# Shaping a minibinder against a diguanylate cyclase

A tyrosine stood out on one helix of the target, offering both a ring to pack against and a hydroxyl for hydrogen bonding. Around it lay hydrophobic side chains, bordered by charged residues and loops. The target was a diguanylate cyclase from a Nitrospirota bacterium, possibly a single domain of it, and the binder was a helical protein of 79 residues. All structures and outcomes here came from computational prediction and may not match real binding.

Target sequence: MFDIQTKVLKRDVFEYLLDLEIKRAMRYQYFFSLLIIEPDLQVDVHNEADIIKAIAEIISDEVRATDTIGRMGKNNFYVMLPHSETSCTITVAERIRNRVESYTFSKSNGVTKKTISIGAACFPTHSNELKNLVNNATEMMNKAKETGGNRVCLPY

Starting binder: NPPKLDEKDLDEEEIAELEKIAMKSFKEFLKKKNGIGADDDEEVAKLLADPDNKEMFAYVLALLIAQYKMHIEAQKARQ

The predicted pose of the binder on its target:
């Protein structure tokens, strides 16, 4: 059920929990948020596994036990924040971004600095449908990368 | 800072209902993951008996219980 390298949830388990969360949030009328996180990786992809592992550890340290983290691609993480609206979501996302920015990453031949881009969307503020919520958060993560990286973007 | 956990148990009926809903959704997840048809109860029973799937359900249920406790604590704070 967990990814071996990062210790976060595998994609299929996270998707199952996300589908369950939106159903519960609709039924019980509460907010939740989705973060989509990708490193601002450059040409050097060597030792990427060590970088991804460290990013996953930072994310895990910054969220609550009731939050969930999934590895949705090689360099892609989703985070689900139950009972979180826009302001809380920004606070958590900025805390993760700052920790990654401040972190000194180890490589086989030294150290390096890396940053991440984060897109987020809140249910039901930005969408009340799961597919649209994921698309909104994805679009915001892409916007964060396109505007220089190392930033958090949410829809208006 | 996290508050002290309220050691007061959830209502047994609430926990039983949550487990029932969680099991129903978990069976559907296992069918989808394993490419099993909707009416193959024997294959689902085999999957549920798998120790790895038992561990996964225990994790899912514990997570849902913890999230429900957080919801209840938020409601008590409003009263």
């Amino acid at each position: 059920m967990f990814d071996i390298q990062t210790k976060v949830l595998k994609r299929d388990v996270f998707e199952y929990l996300l589908d369950l969360e939106i159903k519960r949030a609709m039924r019980y009328q509460y907010f939740f948020s989705l973060l989509i996180i990708e490193p601002d990786l450059q040409v050097d992809v060597h030792n990427e596994a060590d970088i991804i592992k460290a990013i996953a550890e930072i994310i895990s340290d910054e969220v609550r036990a009731t939050d969930t983290i999934g590895r949705m691609g090689k360099n892609n993480f989703y985070v689900m924040l139950p009972h979180s609206e826009t302001s809380c979501t920004i606070t958590v996302a900025e805390r993760i971004r700052n920790r990654v920015e401040s972190y000194t990453f180890s490589k086989s031949n030294g150290v390096t600095k890396k940053t991440i881009s984060i897109g987020a969307a809140c249910f039901p503020t930005h969408s009340n449908e799961l597919k649209n919520l994921v698309n909104n958060a994805t679009e915001m993560m892409n916007k964060a990368k396109e505007t220089g990286g190392n930033r958090v973007c949410l829809p208006y | 800072n996290p508050p002290k956990l309220d050691e007061k148990d959830l209502d047994e009926e609430e926990i039983a209902e949550l487990e029932k809903i969680a099991m129903k959704s978990f069976k559907e997840f296992l069918k989808k993951k394993n490419g099993i048809g909707a009416d193959d109860d024997e294959e689902v029973a085999k999957l549920l008996a798998d120790p790895d799937n038992k561990e996964m359900f225990a994790y899912v249920l514990a997570l849902l219980i913890a999230q429900y406790k957080m919801h209840i604590e938020a409601q008590k704070a409003r009263q």

The binder's first and third helices met at that tyrosine, Y16, and the third ran on toward target T66 and H83. Each round altered the parent sequence, meaning the best design so far. All substitutions were in the binder, and the residues they are described as touching belong to the target.

## Round 1

The substitutions were S to F at position 25, M to I at 56, L to V at 63 and H to L at 71. S25 had hydrogen-bonded to target Y16, M56 had touched M1 and V13, L63 had lain against L17, T66 and T68, and H71 against H83.

The set was predicted to be severely damaging, and no reliable complex emerged. Losing serine's hydroxyl and shortening L63 were possible causes, but could not be separated.

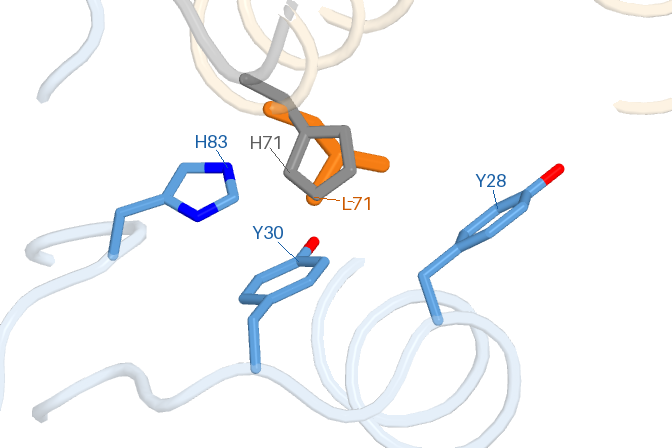
H to L at 71, with the old side chain gray, the new one orange, and target Y28, Y30 and H83 blue. Throughout, dashed lines are the polar contacts of just the one model drawn; the text counts only contacts that most of the models share.

## Round 2

This round changed M to A at position 56, V to I at 60, L to H at 64 and M to Q at 70. The old residues had covered target M1 and V13, Y16 and L17, L20 and R24, and T66 and H83, respectively.

Predicted binding weakened greatly, leaving the binder's placement uncertain. Trimming or adding polarity to several hydrophobic contacts at once may have been too much.

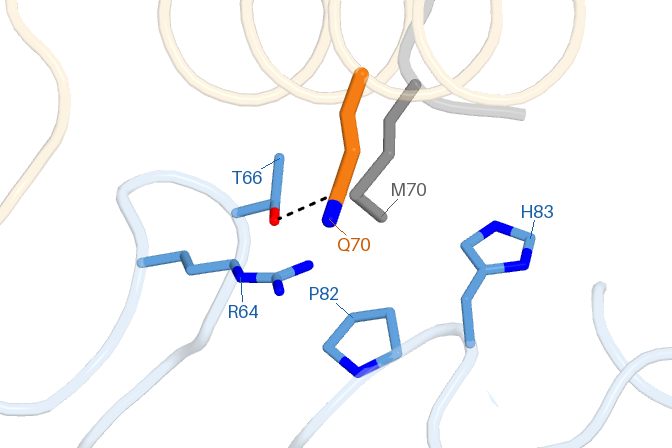
M to Q at 70, with target R64, T66, P82 and H83.

## Round 3

Here the changes were F to L at position 29, E to A at 55, L to A at 63 and Q to Y at 67. F29 had rested on target D12, V13 and Y16, and E55 on M1. L63 had contacted L17, T66 and T68, while Q67 had hydrogen-bonded to the T66 backbone.

The combination was predicted to be highly damaging and gave no dependable pose. Smaller side chains at 29 and 63 plausibly left gaps under both helices.

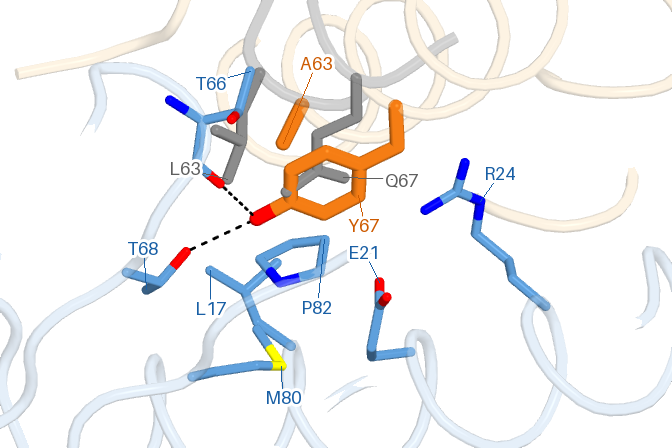
Q to Y at 67 and L to A at 63, with target L17, E21, T66 and T68.

## Round 4

The substitutions were E to L at position 7, E to Q at 17, V to L at 60 and M to Q at 70. Neither glutamate had touched the target steadily. V60 had packed against target Y16 and L17, and M70 against T66 and H83.

Together they were predicted to weaken binding. L60 and Q70 kept the old partners, and Q70 added a hydrogen bond to T66. Elsewhere, binder H71 and A74 gained packing while F26 and L64 lost some, so the contacts offered no clear explanation.

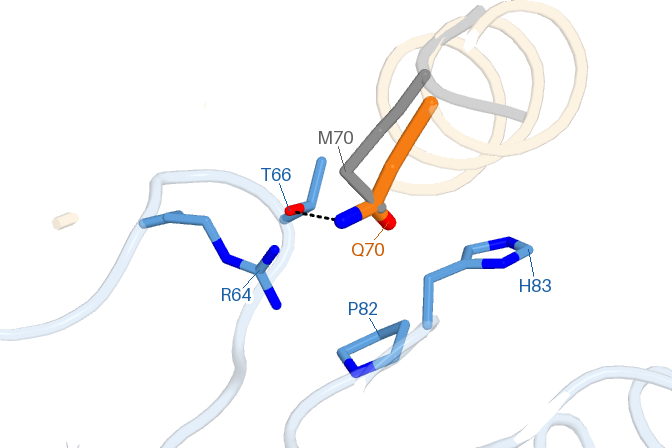
M to Q at 70, beside target T66, P82 and H83.

## Round 5

This round made A to F at position 22, V to L at 60, Q to K at 67 and A to I at 74. A22 had only grazed target Y16, and A74 had no regular partner. V60 had touched Y16 and L17, and Q67 had met T66 and P82.

The set was predicted to strengthen binding and became the parent sequence. F22 covered target Y16 and L20, L60 extended to V13, and I74 reached H83. K67 traded the backbone hydrogen bond for a salt bridge with E21. Added hydrophobic coverage and charge pairing probably outweighed some packing lost at binder 26, 59 and 64, though no substitution could take sole credit.

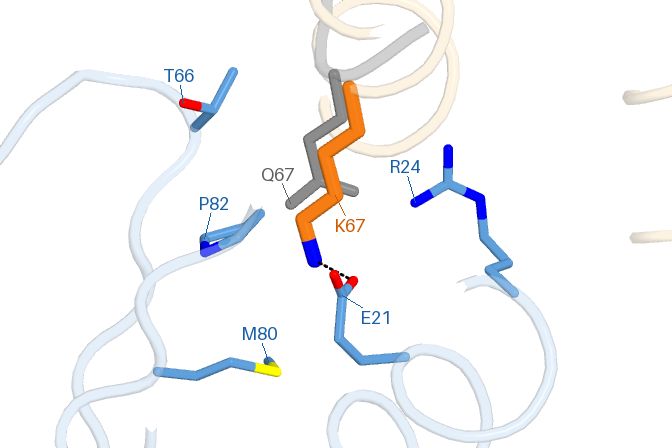
Q to K at 67, with target E21, R24, T66 and P82.

## Round 6

The changes were F to W at position 26, F to Y at 29, L to M at 60 and L to A at 64. F26 had made a backbone hydrogen bond with target Y16, F29 and L60 had both touched V13 and Y16, and L64 had brushed L20 and R24.

Binding was predicted to weaken sharply. W26 hardly reached Y16, Y29 retained only Y16, and M60 lost V13. Uncovering the hydrophobic V13 was one likely cost.

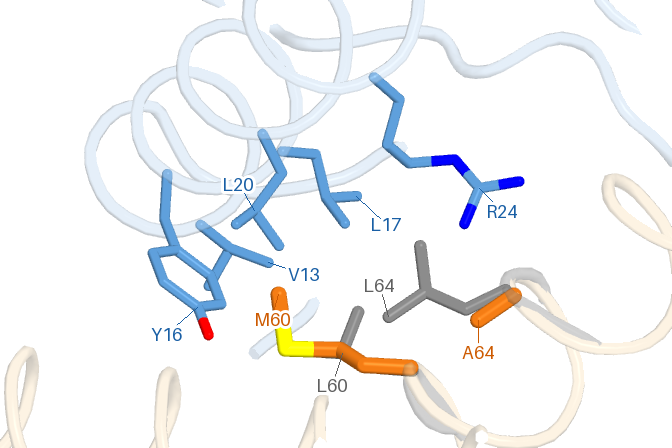
L to M at 60 and L to A at 64, with target V13, Y16, L17, L20 and R24.

## Round 7

Next came F to Y at positions 26 and 29, Y to F at 59 and L to F at 63. The two phenylalanines had contacted target Y16, Y59 had lain on M1 and F2, and L63 on L17, T66 and T68.

These were predicted to be very damaging, with no credible docking. A rigid ring at 63 may have fitted poorly where leucine had sat, and the added hydroxyls may have lacked partners.

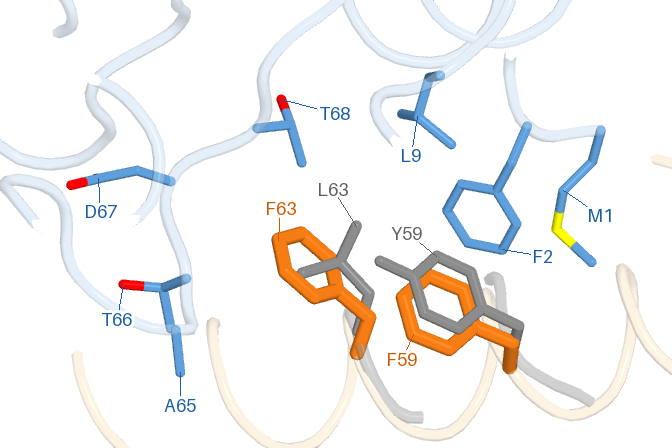
L to F at 63 and Y to F at 59, overlaid on the parent pose, with target M1, F2, T66 and T68.

## Round 8

The substitutions were D to T at position 11, S to T at 25, Y to V at 59 and Y to E at 68. D11 had no steady partner, S25 had hydrogen-bonded to target Y16, Y59 had touched M1 and F2, and Y68 had skimmed R24.

The set was predicted to be tolerated, with little net change, and the parent sequence stayed. T25 kept the hydrogen bond and packed on Y16 and L20. E68 formed a salt bridge with R24 and a hydrogen bond with Y28, while V59 lost F2. Gains and losses may have cancelled.

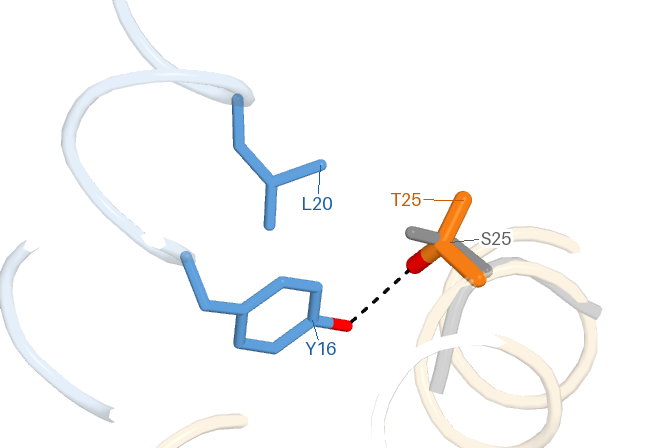
S to T at 25, with target Y16 and L20.

## Round 9

This round changed K to Y at position 33, L to E at 64, K to H at 67 and M to T at 70. The lysines had formed salt bridges, K33 with target D12 and K67 with E21. L64 had lightly touched L20 and R24, and M70 had spanned T66 and H83.

A large weakening of binding was predicted. Both lysine bridges disappeared, T70 lost T66, and binder H71 slipped off H83. E64 paired with R24 and H67 hydrogen-bonded to it, but this apparently did not compensate.

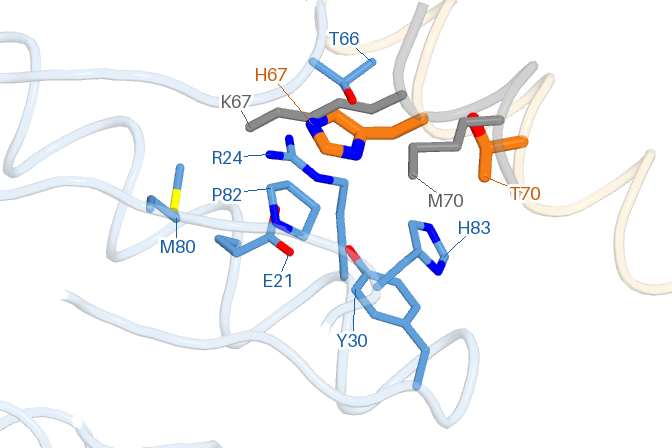
K to H at 67 and M to T at 70, with target E21, R24, T66 and H83.

## Round 10

The changes were S to R at position 25, Y to F at 59, L to Y at 60 and L to F at 63. S25 had bonded to target Y16, Y59 had met M1 and F2, and the leucines had shared L17.

The variant was predicted to be severely damaging to the interaction, and its pose was unresolved. Two rings in place of neighboring leucines could have crowded the center of the interface.

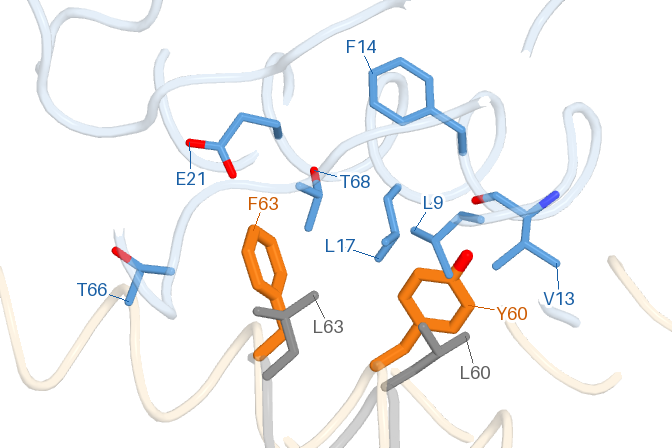
L to F at 63 and L to Y at 60, overlaid on the parent pose, with target V13, L17, T66 and T68.

## Round 11

Here the substitutions were I to L at position 21, F to R at 26, E to I at 55 and M to F at 56. I21 had no lasting contact, F26 had bonded to target Y16, and E55 and M56 had rested on M1.

Predicted binding fell steeply. The binder shifted, gaining contacts with target L20, K23, R27 and Y28. Although F56 touched M1 and V13, binder F29 left V13, and L63 left L17 and T66. Peripheral gains seemed a poor exchange for central packing.

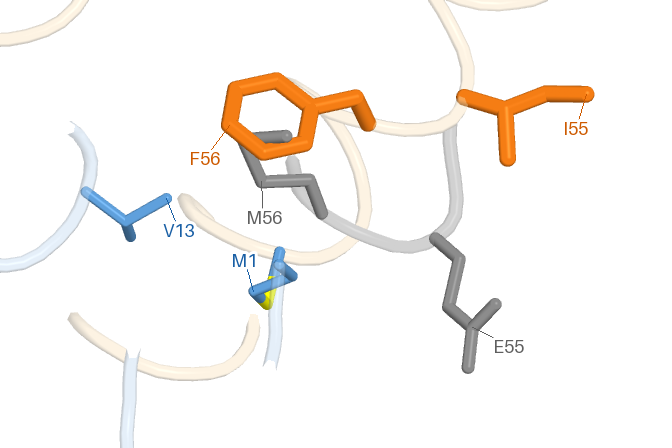
M to F at 56 and E to I at 55, with target M1 and V13.

## Round 12

This round made F to N at position 22, F to H at 26, L to K at 64 and I to V at 74. F22 had covered target Y16 and L20, F26 had bonded to Y16, L64 had grazed L20 and R24, and I74 had touched H83.

The set was predicted to be strongly damaging. V74 retained H83, but the other new residues made no steady contact, and binder L60 lost V13 and Y16. Polar replacements probably undid the hydrophobic surroundings of Y16.

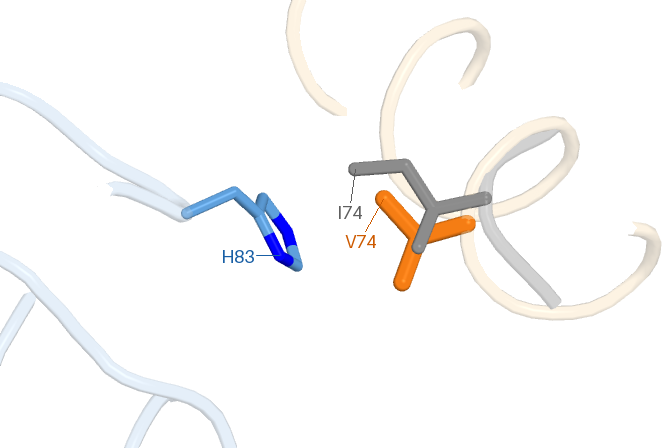
I to V at 74, with target H83.

## Round 13

The changes were I to L at position 21, F to L at 22, Y to L at 59 and L to W at 63. I21 had no regular partner. F22 had contacted target Y16 and L20, Y59 had contacted M1 and F2, and L63 had sat on L17, T66 and T68.

Binding was predicted to weaken drastically, with no trustworthy complex. Tryptophan may have been too bulky at 63, although two aromatic contacts were also replaced.

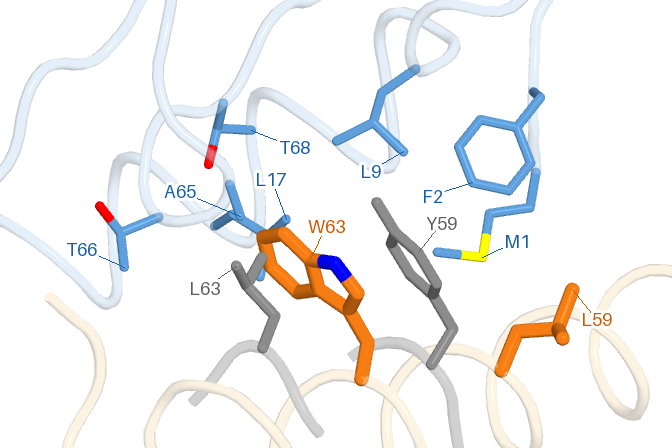
L to W at 63 and Y to L at 59, with target M1, F2, L17, T66 and T68.

## Round 14

Next were L to A at position 60, L to I at 63, M to R at 70 and I to L at 74. The leucines had together covered target V13, Y16, L17, T66 and T68, while M70 and I74 had shared H83.

The prediction was again one of heavy damage, without a settled pose. Alanine probably left a cavity. Isoleucine matches leucine in size but branches nearer the backbone, so shape may also have mattered at 63.

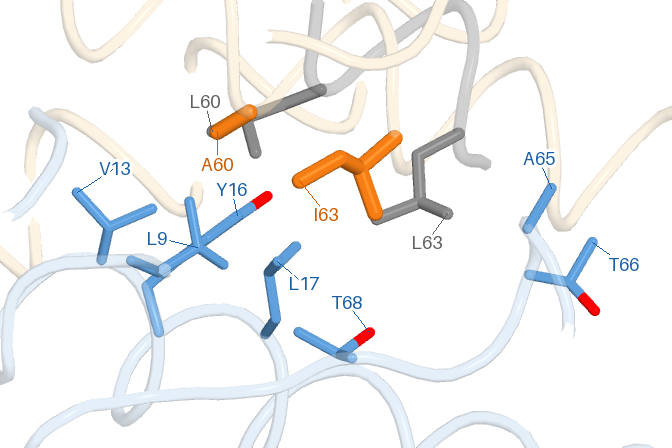
L to I at 63 and L to A at 60, with target V13, Y16, L17, T66 and T68.

## Round 15

The substitutions were S to V at position 25, F to V at 29, M to V at 56 and K to D at 67. S25 and F29 had contacted target Y16, M56 had touched M1, and K67 had paired with E21.

They were predicted to weaken binding greatly, and the binder could not be placed reliably. Aspartate would have brought a like charge toward E21, and valine, though favorable for packing, is a poor helix former.

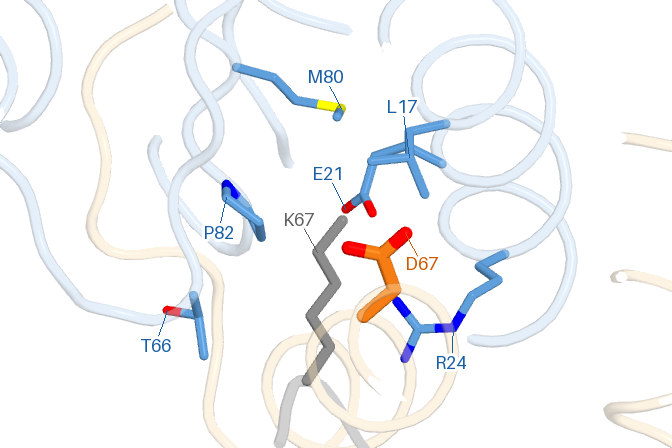
K to D at 67, overlaid on the parent pose, with target E21, R24 and T66.

## Round 16

This round changed I to L at position 21, F to S at 26, A to G at 66 and M to A at 70. Binder I21 had no steady contact, and F26 had bonded to target Y16. Binder A66 had just reached target T66, and M70 had packed on T66 and H83.

The combination was predicted to be highly damaging and yielded no convincing pose. Smaller side chains removed packing surface, and glycine may have loosened the third helix.

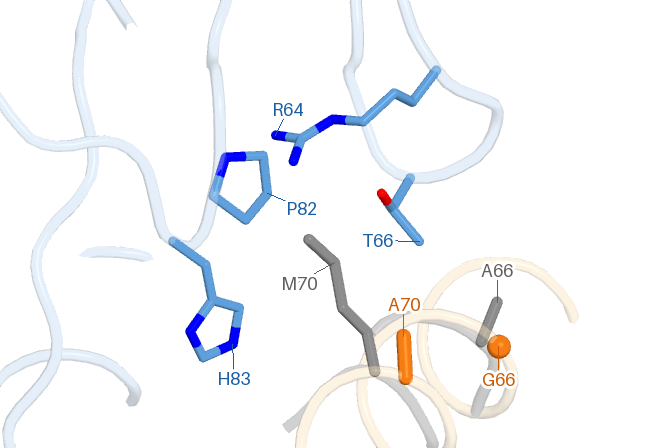
M to A at 70 and A to G at 66, overlaid on the parent pose, with target T66, P82 and H83.

## Round 17

The changes were F to W at position 26, L to Y at 60, L to G at 64 and A to L at 66. F26 and L60 had both met target Y16. L64 had brushed L20 and R24, and A66 had brushed T66.

Much weaker binding was predicted, with the arrangement left in doubt. Larger rings near Y16 and a glycine within the helix were both plausible causes.

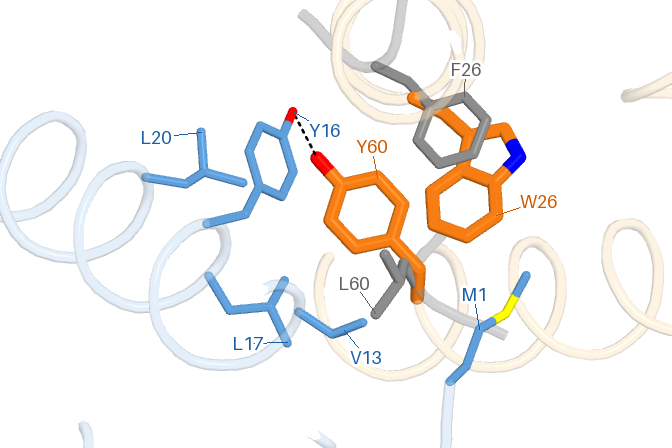
L to Y at 60 and F to W at 26, with target V13, Y16, L17 and L20.

## Round 18

Here the substitutions were L to Q at position 64, Y to E at 68, M to Q at 70 and H to Y at 71. L64 and Y68 had each grazed target R24. M70 had touched T66 and H83, and H71 had lain against Y28 and H83.

The set was predicted to be advantageous and became the parent sequence. E68 formed a salt bridge with R24, Q70 added a hydrogen bond to T66, and Y71 kept both partners. Q64 only skimmed L17, and binder K67 lost P82. The new polar pairings plausibly helped, but E68 and Q70 had each appeared in sets that brought no gain, so the benefit belonged to the combination.

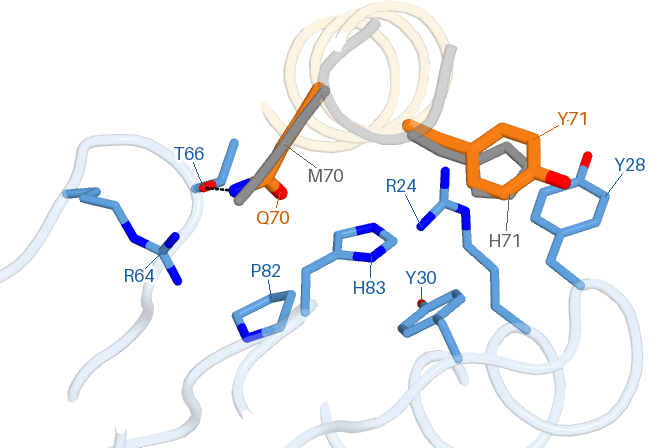
M to Q at 70 and H to Y at 71, with target Y28, T66, P82 and H83.

## What the target wants from a binder

The best design combined the substitutions of rounds 5 and 18. It had a confidently modelled interface and was predicted to bind better than the starting binder.

Final binder: NPPKLDEKDLDEEEIAELEKIFMKSFKEFLKKKNGIGADDDEEVAKLLADPDNKEMFAYLLALQIAKEKQYIEIQKARQ

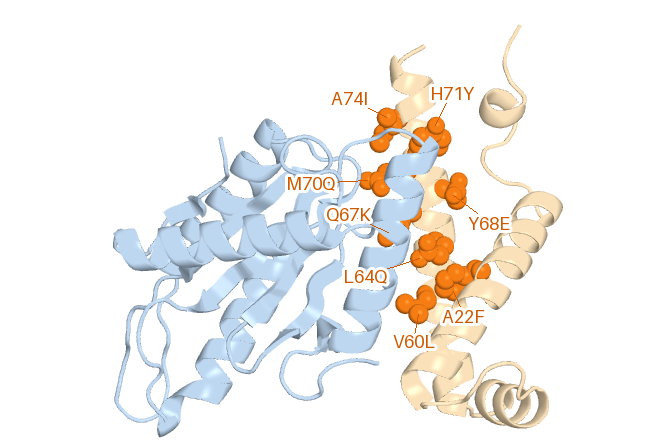
The final complex, with the target pale blue, the binder pale orange and side chains that differ from the start as orange spheres.

The predictions favored a closely fitted hydrophobic center over target V13, Y16, L17 and L20, supplied by binder F22, F29, L60 and L63. A small hydroxyl-bearing residue at 25 hydrogen-bonded to Y16, and binder M56 and Y59 covered the target's N-terminus. Every set that replaced F26, F29, M56 or L63 fared far worse, though none was tested alone.

Around that center, the predictions favored complementary charges: binder K33 for target D12, K67 for E21 and E68 for R24. At the far end, binder Q70 offered a hydrogen bond to target T66 and joined Y71 and I74 in packing around H83.

The changes to avoid, on the same predicted evidence, were rings or very small residues at 60 and 63, glycine in the third helix, and loss of the lysine salt bridges. New contacts at the rim did not appear to make up for a disturbed center.